Target, the ribosomal subunit interface protein from Candidatus Yanofskybacteria: MRIDIFAKNLELTDPIKVFIENKIGGLEKLFKPNDNVSARVEISRTTKRHKSGEVFYAEANFNAGGQLLRANAEDLDVRNAITNVKDALKIEIKKFKERKKDLKRKPKK

Starting binder, a nanobody (VHH): QVQLAETGGGLVQPGGARTLSCAASESISDNISVGWYRQAPGKPRELVAEIDWYDHTFYGDSLKGRFTISRDNAANTVNLQMNNLAPEDTALYYCNADKYVGGYIYDYWGQGTQVTVSS

The two are predicted to dock like this:
Amino acid sequence: MRIDIFAKNLELTDPIKVFIENKIGGLEKLFKPNDNVSARVEISRTTKRHKSGEVFYAEANFNAGGQLLRANAEDLDVRNAITNVKDALKIEIKKFKERKKDLKRKPKK
Amino acid sequence: QVQLAETGGGLVQPGGARTLSCAASESISDNISVGWYRQAPGKPRELVAEIDWYDHTFYGDSLKGRFTISRDNAANTVNLQMNNLAPEDTALYYCNADKYVGGYIYDYWGQGTQVTVSS
Repeated sequence: MRIDIFAKNLELTDPIKVFIENKIGGLEKLFKPNDNVSARVEISRTTKRHKSGEVFYAEANFNAGGQLLRANAEDLDVRNAITNVKDALKIEIKKFKERKKDLKRKPKK
Repeated sequence: QVQLAETGGGLVQPGGARTLSCAASESISDNISVGWYRQAPGKPRELVAEIDWYDHTFYGDSLKGRFTISRDNAANTVNLQMNNLAPEDTALYYCNADKYVGGYIYDYWGQGTQVTVSS
């Protein structure tokens, strides 16, 4: 599965790339090997201030066979933000698969 | 550096329509996502719509399907069609570009164009 990773206002380190690839890339197992899936993942340091530190933002645009699914999250820890995005995408993928399953039912003539 | 120029603002009657246009100084065909944001007095800036170079579109929750974003690669512009305008749509509308290069995102903002919906 192709995952394009981008950062804004923070350094995009190899550990963060691997973490994203594991979390978002793991969603590929919800699809068949022939399914065309890819994602664009964005992480950023926001300008928001919190007493415990900086606020991080993560977003993923997940392409499931031409249908785009988006999720985002904020957290004080960028890895938590990415995990929350993965969890939200899993919900959107489930909804997408149920909608796709319903459309394949034979309609009454 | 991406420069953005907004046009199409002005005064409009309630229920009216208006098209905003954003001209970009660089090609938007392959690595630039363009969005419209708005800010009414005393309110935070909010996303109105955005479109990427695959023509994937996203809209802010408050628009109720009244707005349509599109891009014209030949003119190198992004347009916002606004229909059924109401006084709550009165705001300064900003064009924004996110340029994706080298694993990083660089953002650029226009000066904004005022849309005023008279009662």

The site lay mostly on the target's strands. The nanobody's CDR3 made backbone hydrogen bonds with target Ala7 and reached target Phe6, Lys8, Leu12, Arg40 and Glu42, while CDR2 covered target Arg40, Leu68 and Arg70. Numbering runs sequentially along each chain, with no antibody scheme. All structures and binding changes here were computed predictions, and none was measured at the bench. Each variant was made by swapping binder residues in the best design so far.

The first variant, Tyr54→Pro + Tyr100→Asn, was predicted to bind much more weakly than the start. In CDR3, Tyr100 had rested against target Phe6, Arg40 and Glu42 and hydrogen-bonded to the glutamate, a surface that asparagine is probably too small to cover. Tyr54 in CDR2 had no consistent contact, although proline could have distorted its loop. The variant could not be placed reliably on the target, so its own contacts were unknown.

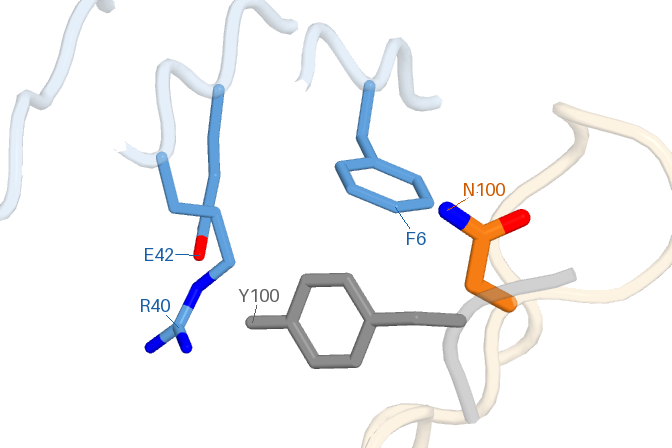
Tyr100→Asn overlaid on the earlier pose, with the old side chain gray, the new one orange, and target Phe6, Arg40 and Glu42 blue. Here and below, any dashes link polar atoms that lie close in one sampled model; some don't hold up in repeat predictions, and the text doesn't count them.

With Gly103→Ile + Asp107→Gln, predicted affinity fell sharply. Both positions are in CDR3, where Gly103 had paired its backbone with that of target Ala7 and Asp107 had formed a salt bridge with target Lys8. No dependable binding geometry emerged. Glutamine removed the charge, and the branched isoleucine may have strained the backbone pairing.

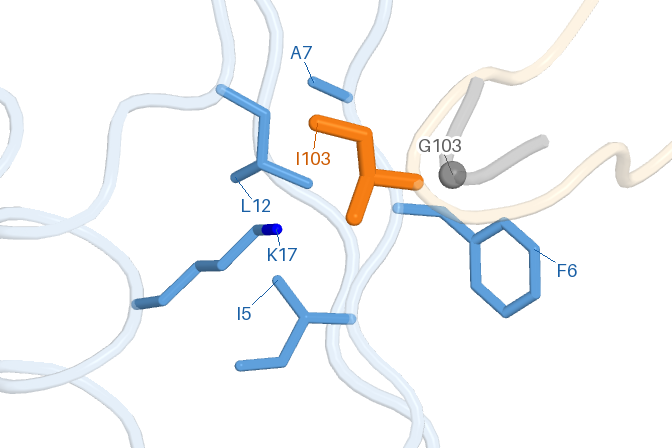
Gly103→Ile on the earlier pose, near target Ile5, Phe6, Ala7, Leu12 and Lys17.

Glu50→Asn + Ile105→Leu was predicted to bind more weakly, and its placement was uncertain. Asparagine could not replace the salt bridge between Glu50 in CDR2 and target Arg70. Ile105 in CDR3 had nestled against target Phe6, Lys8 and Glu42 while its backbone bonded to target Ala7. Leucine is similarly hydrophobic, but its different branching may have fitted less well.

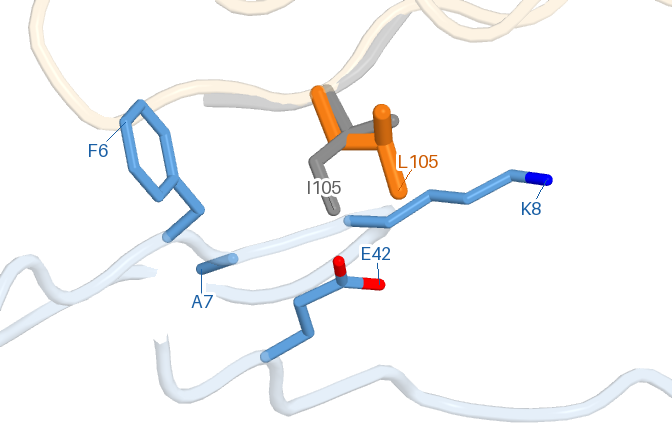
Ile105→Leu on the earlier pose, with target Phe6, Ala7, Lys8 and Glu42.

A large decrease in predicted affinity followed Phe58→Leu + Asp107→Gln. The ring of Phe58 in CDR2 had lain against target Leu68 and Arg70, and leucine offers no such flat face to an arginine. The charge that paired with target Lys8 was also removed. Either loss could explain why no convincing complex was found.

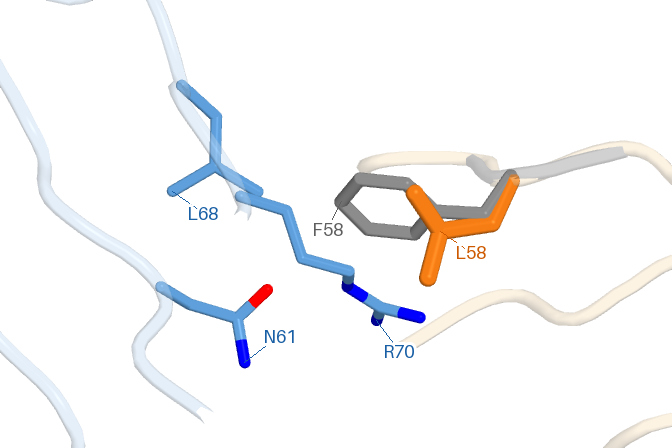
Phe58→Leu on the earlier pose, beside target Asn61, Leu68 and Arg70.

Phe58→Pro + Ile105→Thr was expected to bind far more weakly and gave no clear arrangement on the target. Proline took away the ring beside target Leu68 and Arg70, along with a backbone NH. Threonine kept isoleucine's branching but would bring a smaller, more polar group to target Phe6. Both loops probably lost useful packing.

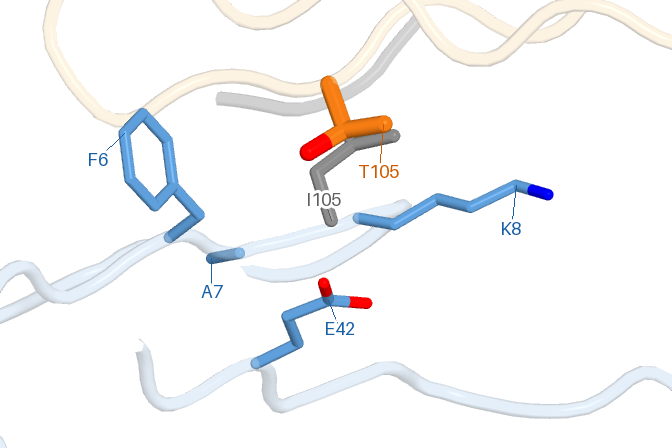
Ile105→Thr on the earlier pose, among target Phe6, Ala7, Lys8 and Glu42.

For Tyr100→Phe + Gly103→Val, computed binding was much weaker, with no trustworthy pose. Phenylalanine retained the ring but lacked the hydroxyl for a hydrogen bond to target Glu42. Valine restricted the backbone where it had met target Ala7, so the cost of losing that hydroxyl alone could not be judged.

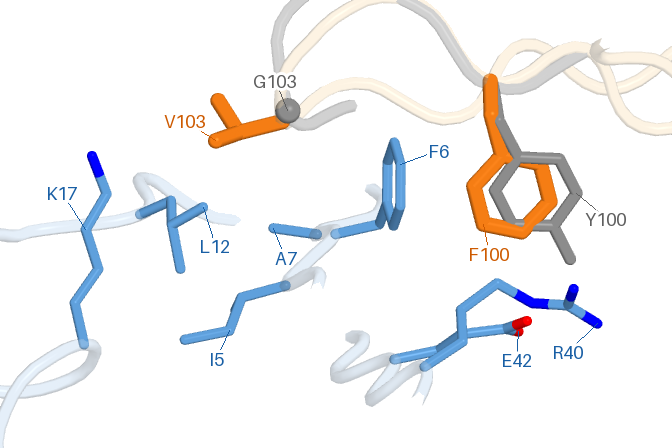
Tyr100→Phe + Gly103→Val on the earlier pose, with target Phe6, Ala7, Leu12, Arg40 and Glu42.

Trp53→Asp + Gly103→Ala greatly reduced predicted affinity. Trp53 in CDR2 had leaned on target Arg40. Aspartate could in principle pair with that arginine, but it lacks the indole's broad surface, and there was no reliable structure to show such a pair. Alanine near target Ala7 may also have contributed.

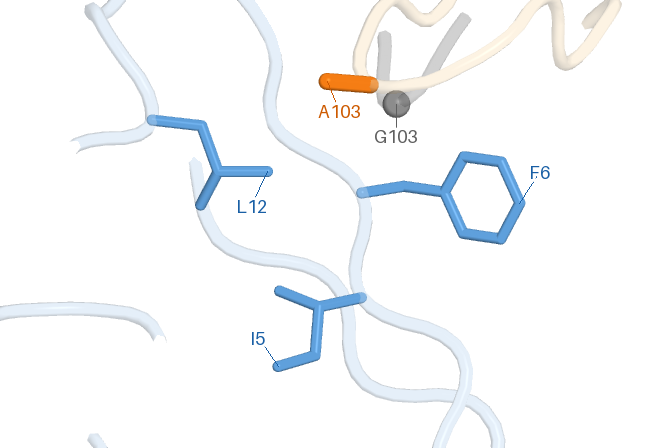
Gly103→Ala on the earlier pose, near target Ile5, Phe6 and Leu12.

Tyr100→Thr + Gly103→Ala was also predicted to bind much more weakly. Threonine has a hydroxyl, but is probably too short to span target Phe6, Arg40 and Glu42 as tyrosine had. The binder's position was unresolved, and alanine's share of the loss again could not be separated out.

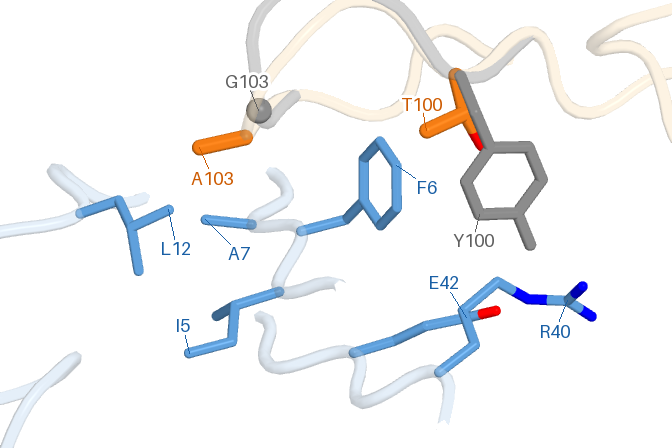
Tyr100→Thr + Gly103→Ala on the earlier pose, with target Phe6, Ala7, Leu12, Arg40 and Glu42.

With Glu50→Asp + Gly103→Gln, predicted affinity increased, and this variant replaced the start as the best design so far. The shorter Asp50 kept the salt bridge to target Arg70. Gln103 preserved the backbone bond to target Ala7 and added contact with target Leu12, showing that this position could accommodate a side chain. Elsewhere, binder Asp98 gained a salt bridge to target Lys8. The added contacts may explain the gain, but neither swap could be credited alone.

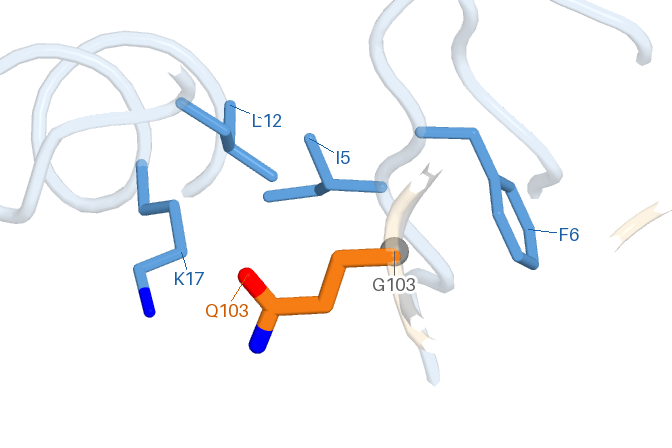
Gly103→Gln with target Ile5, Phe6, Leu12 and Lys17.

Against that new baseline, Phe58→Leu + Tyr104→Ile was predicted to bind far more weakly. Tyr104 in CDR3 had sat against target Ala7 and hydrogen-bonded to the backbone of target Leu12, which an isoleucine side chain cannot do. The ring next to target Leu68 and Arg70 went too, and the modelled complex was too uncertain to interpret.

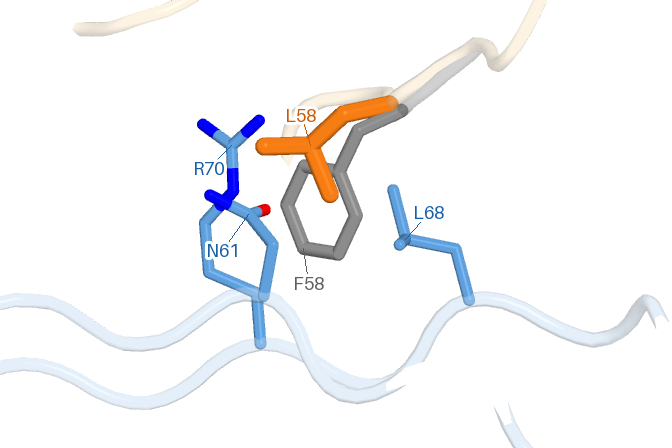
Phe58→Leu overlaid on the earlier pose, with target Asn61, Leu68 and Arg70.

Tyr100→Asp + Asp107→Glu decreased predicted affinity. In the best design so far, Tyr100 touched target Phe6, and Asp107 lay against target Lys8 in a salt bridge. The variant adopted a different pose, in which Asp100 paired with target Lys23 and Lys86 while Glu107 had no regular partner. The new charge pairs apparently did not make up for the original arrangement.

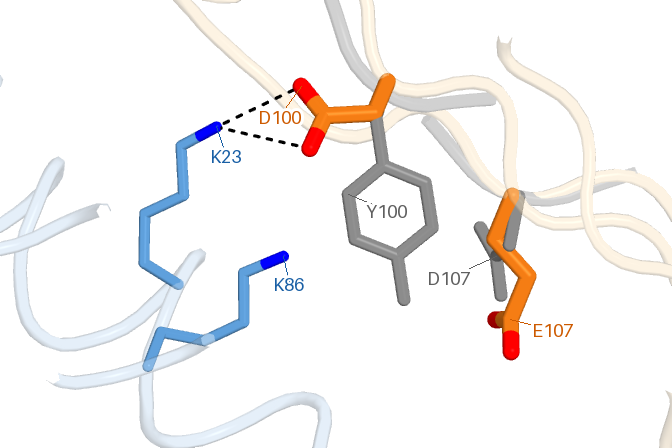
Tyr100→Asp + Asp107→Glu with target Lys23 and Lys86, the old binder overlaid on the new pose.

Ser33→Lys + Gln103→Gly was predicted to bind more tightly, and both swaps were carried forward. Ser33 in CDR1 had made no lasting contact, whereas lysine reached target Glu42 and Glu59 to form salt bridges, despite lying near the positive target Arg40 and Arg70. The restored glycine kept the bond to target Ala7 but gave up contact with target Leu12, against which binder Tyr104 now packed. Binder Trp53 regained target Arg40, and binder Phe58 lost target Leu68. The new salt bridges were a plausible source of the gain, though the lysine was never tried alone.

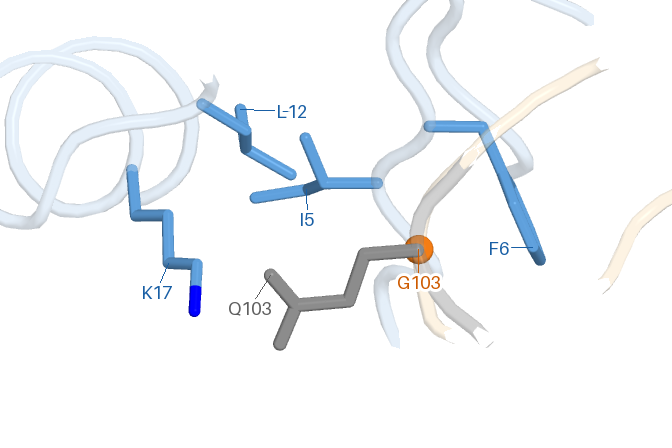
Gln103→Gly beside target Ile5, Phe6, Leu12 and Lys17.

Asn31→Asp + Asp98→Arg raised predicted affinity further and became the best design so far. Asp98 in CDR3 had been close to the similarly negative target Glu42. Arginine turned that likely repulsion into a salt bridge, although it sat near the positive target Lys8. Binder Ile105 also gained packing against target Ala7. Position 31 in CDR1 had no steady contact before or after, so the contacts pointed toward Arg98 without excluding an indirect effect of Asp31.

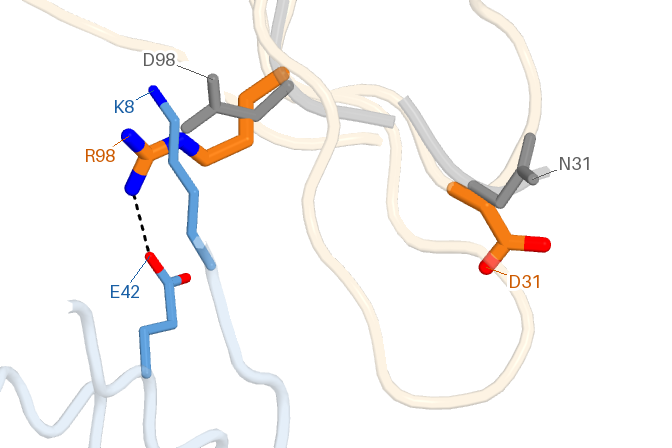
Asn31→Asp + Asp98→Arg with target Lys8 and Glu42.

Gly103→Arg + Asp107→Ser brought a steep drop in predicted affinity and left the binding mode undefined. Serine could not sustain the salt bridge to target Lys8, and arginine may have disturbed the backbone pairing with target Ala7. Both swaps also made CDR3 more positive, perhaps a liability with binder Arg98 already near that lysine.

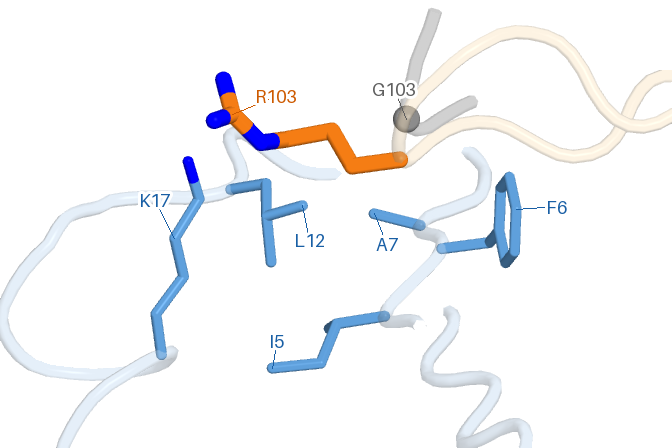
Gly103→Arg on the earlier pose, near target Ile5, Phe6, Ala7, Leu12 and Lys17.

Tyr104→Ile + Asp107→Trp was modelled as binding much more weakly. Tyr104 had by now been touching target Ala7 and Leu12 as well as hydrogen-bonding to the latter's backbone, while Asp107 held target Lys8. The more hydrophobic replacements were ill suited to either polar interaction, which may be why no credible pose appeared.

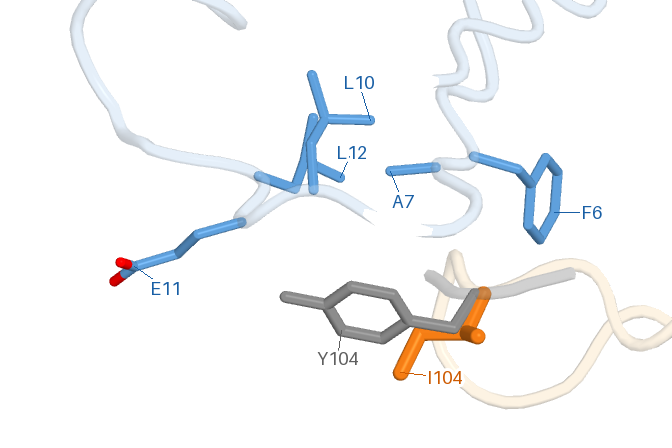
Tyr104→Ile on the earlier pose, with target Phe6, Ala7, Leu10, Glu11 and Leu12.

After Asp50→Leu + Tyr100→Asp, predicted affinity was far lower and the binder had no settled placement. Leucine removed the charge facing target Arg70. Aspartate at position 100 gave up the ring against target Phe6 and Arg40 and, in the old geometry, would have put a negative charge near target Glu42.

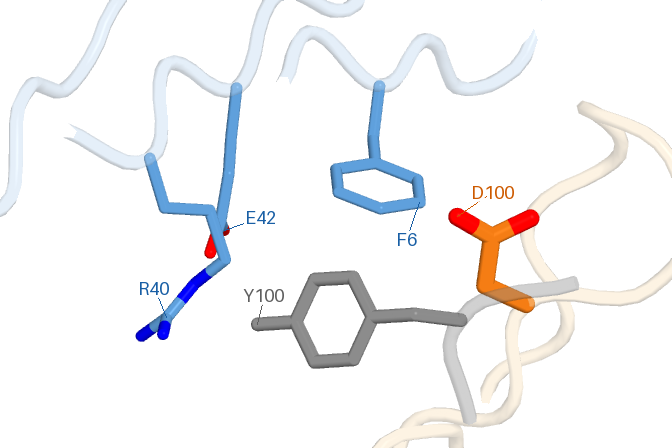
Tyr100→Asp on the earlier pose, beside target Phe6, Arg40 and Glu42.

Asp50→Ile + Tyr100→Trp was likewise expected to bind much more weakly. The salt bridge to target Arg70 was again forfeited. Tryptophan remained aromatic, but it is bulkier and has no hydroxyl to offer target Glu42. Without a dependable structure or a single swap, it was unclear whether the larger ring itself was tolerated.

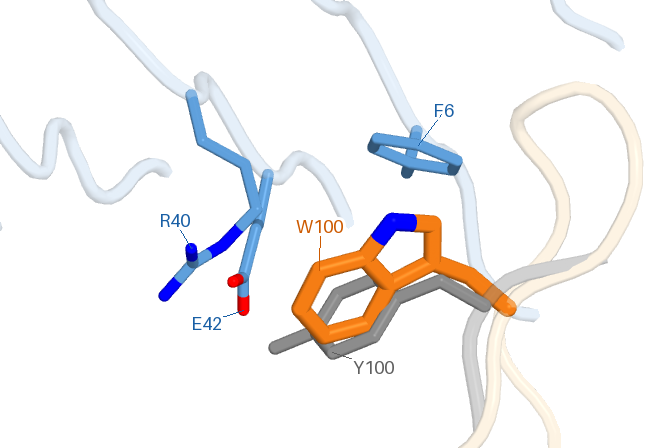
Tyr100→Trp on the earlier pose, with target Phe6, Arg40 and Glu42.

Asp50→Gln + Val101→Asn cut predicted affinity heavily, leaving no well-defined complex. Val101 in CDR3 had only grazed target Phe6, so the lost charge opposite target Arg70 was the more obvious suspect. That reading fitted every neutral replacement at position 50, though Asn101 could also have altered the loop.

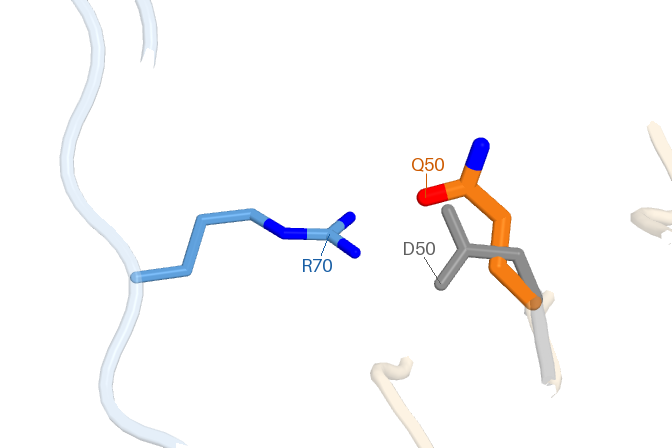
Asp50→Gln on the earlier pose, next to target Arg70.

Tyr100→Phe + Tyr104→Ser was predicted to bind far more weakly. The two tyrosines had supplied packing and hydrogen bonds, to target Glu42 and the backbone of target Leu12 respectively. Without them the binder moved, with Phe100 against target Lys94, Lys95 and Glu98 and Ser104 just brushing target Lys94. This suggested that one or both tyrosines helped hold CDR3 at the original site.

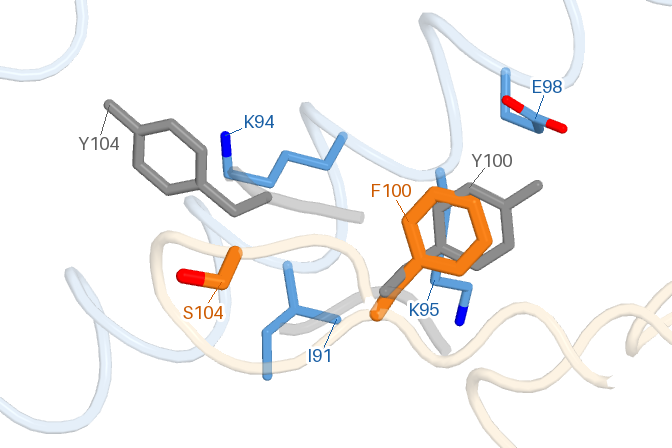
Tyr100→Phe + Tyr104→Ser with target Ile91, Lys94, Lys95 and Glu98, the old binder overlaid on the new pose.

The best design overall carried Asn31→Asp + Ser33→Lys + Glu50→Asp + Asp98→Arg, with position 103 back at glycine. It was predicted to bind much more tightly than the start, and its interface was modelled with confidence.

Final sequence: QVQLAETGGGLVQPGGARTLSCAASESISDDIKVGWYRQAPGKPRELVADIDWYDHTFYGDSLKGRFTISRDNAANTVNLQMNNLAPEDTALYYCNARKYVGGYIYDYWGQGTQVTVSS

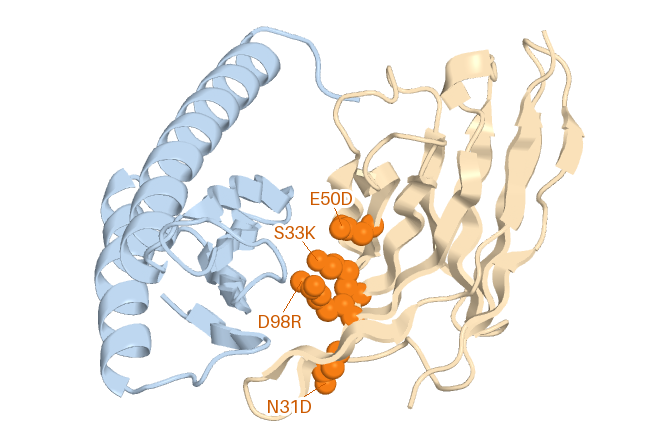
The whole final complex, with the target pale blue, the binder pale orange and the side chains that differ from the start as orange spheres.

Taken together, the predictions favored a CDR3 that paired with the backbone of target Ala7 through binder positions 103 and 105. Around that pairing, they favored Tyr100 for its ring against target Phe6 and Arg40 and its bond to target Glu42, Tyr104 for its hold on target Ala7 and Leu12, and the hydrophobic Ile105 against target Phe6 and Lys8. Glycine and glutamine at position 103 both appeared in improved designs. In CDR2, the retained rings of Trp53, His56 and Phe58 covered target Arg40, Asn63 and Leu68, and Arg70, respectively.

The predictions also favored matching charges locally, with binder acids at 50, 52 and 107 facing target Arg70, Arg40 and Lys8, although Asp52, like His56, was never varied. Long basic side chains at binder positions 33 and 98 each arrived with a salt bridge to target Glu42. Of those two, only Arg98 still had a salt bridge in the final model, leaving the role of Lys33 less certain.

The changes to avoid, on these predictions, were neutralizing binder position 50 or 107, replacing either interface tyrosine or Ile105, and stripping the ring from position 53 or 58. Because all swaps came in pairs, these preferences rested on combinations and did not establish the effect of any single residue.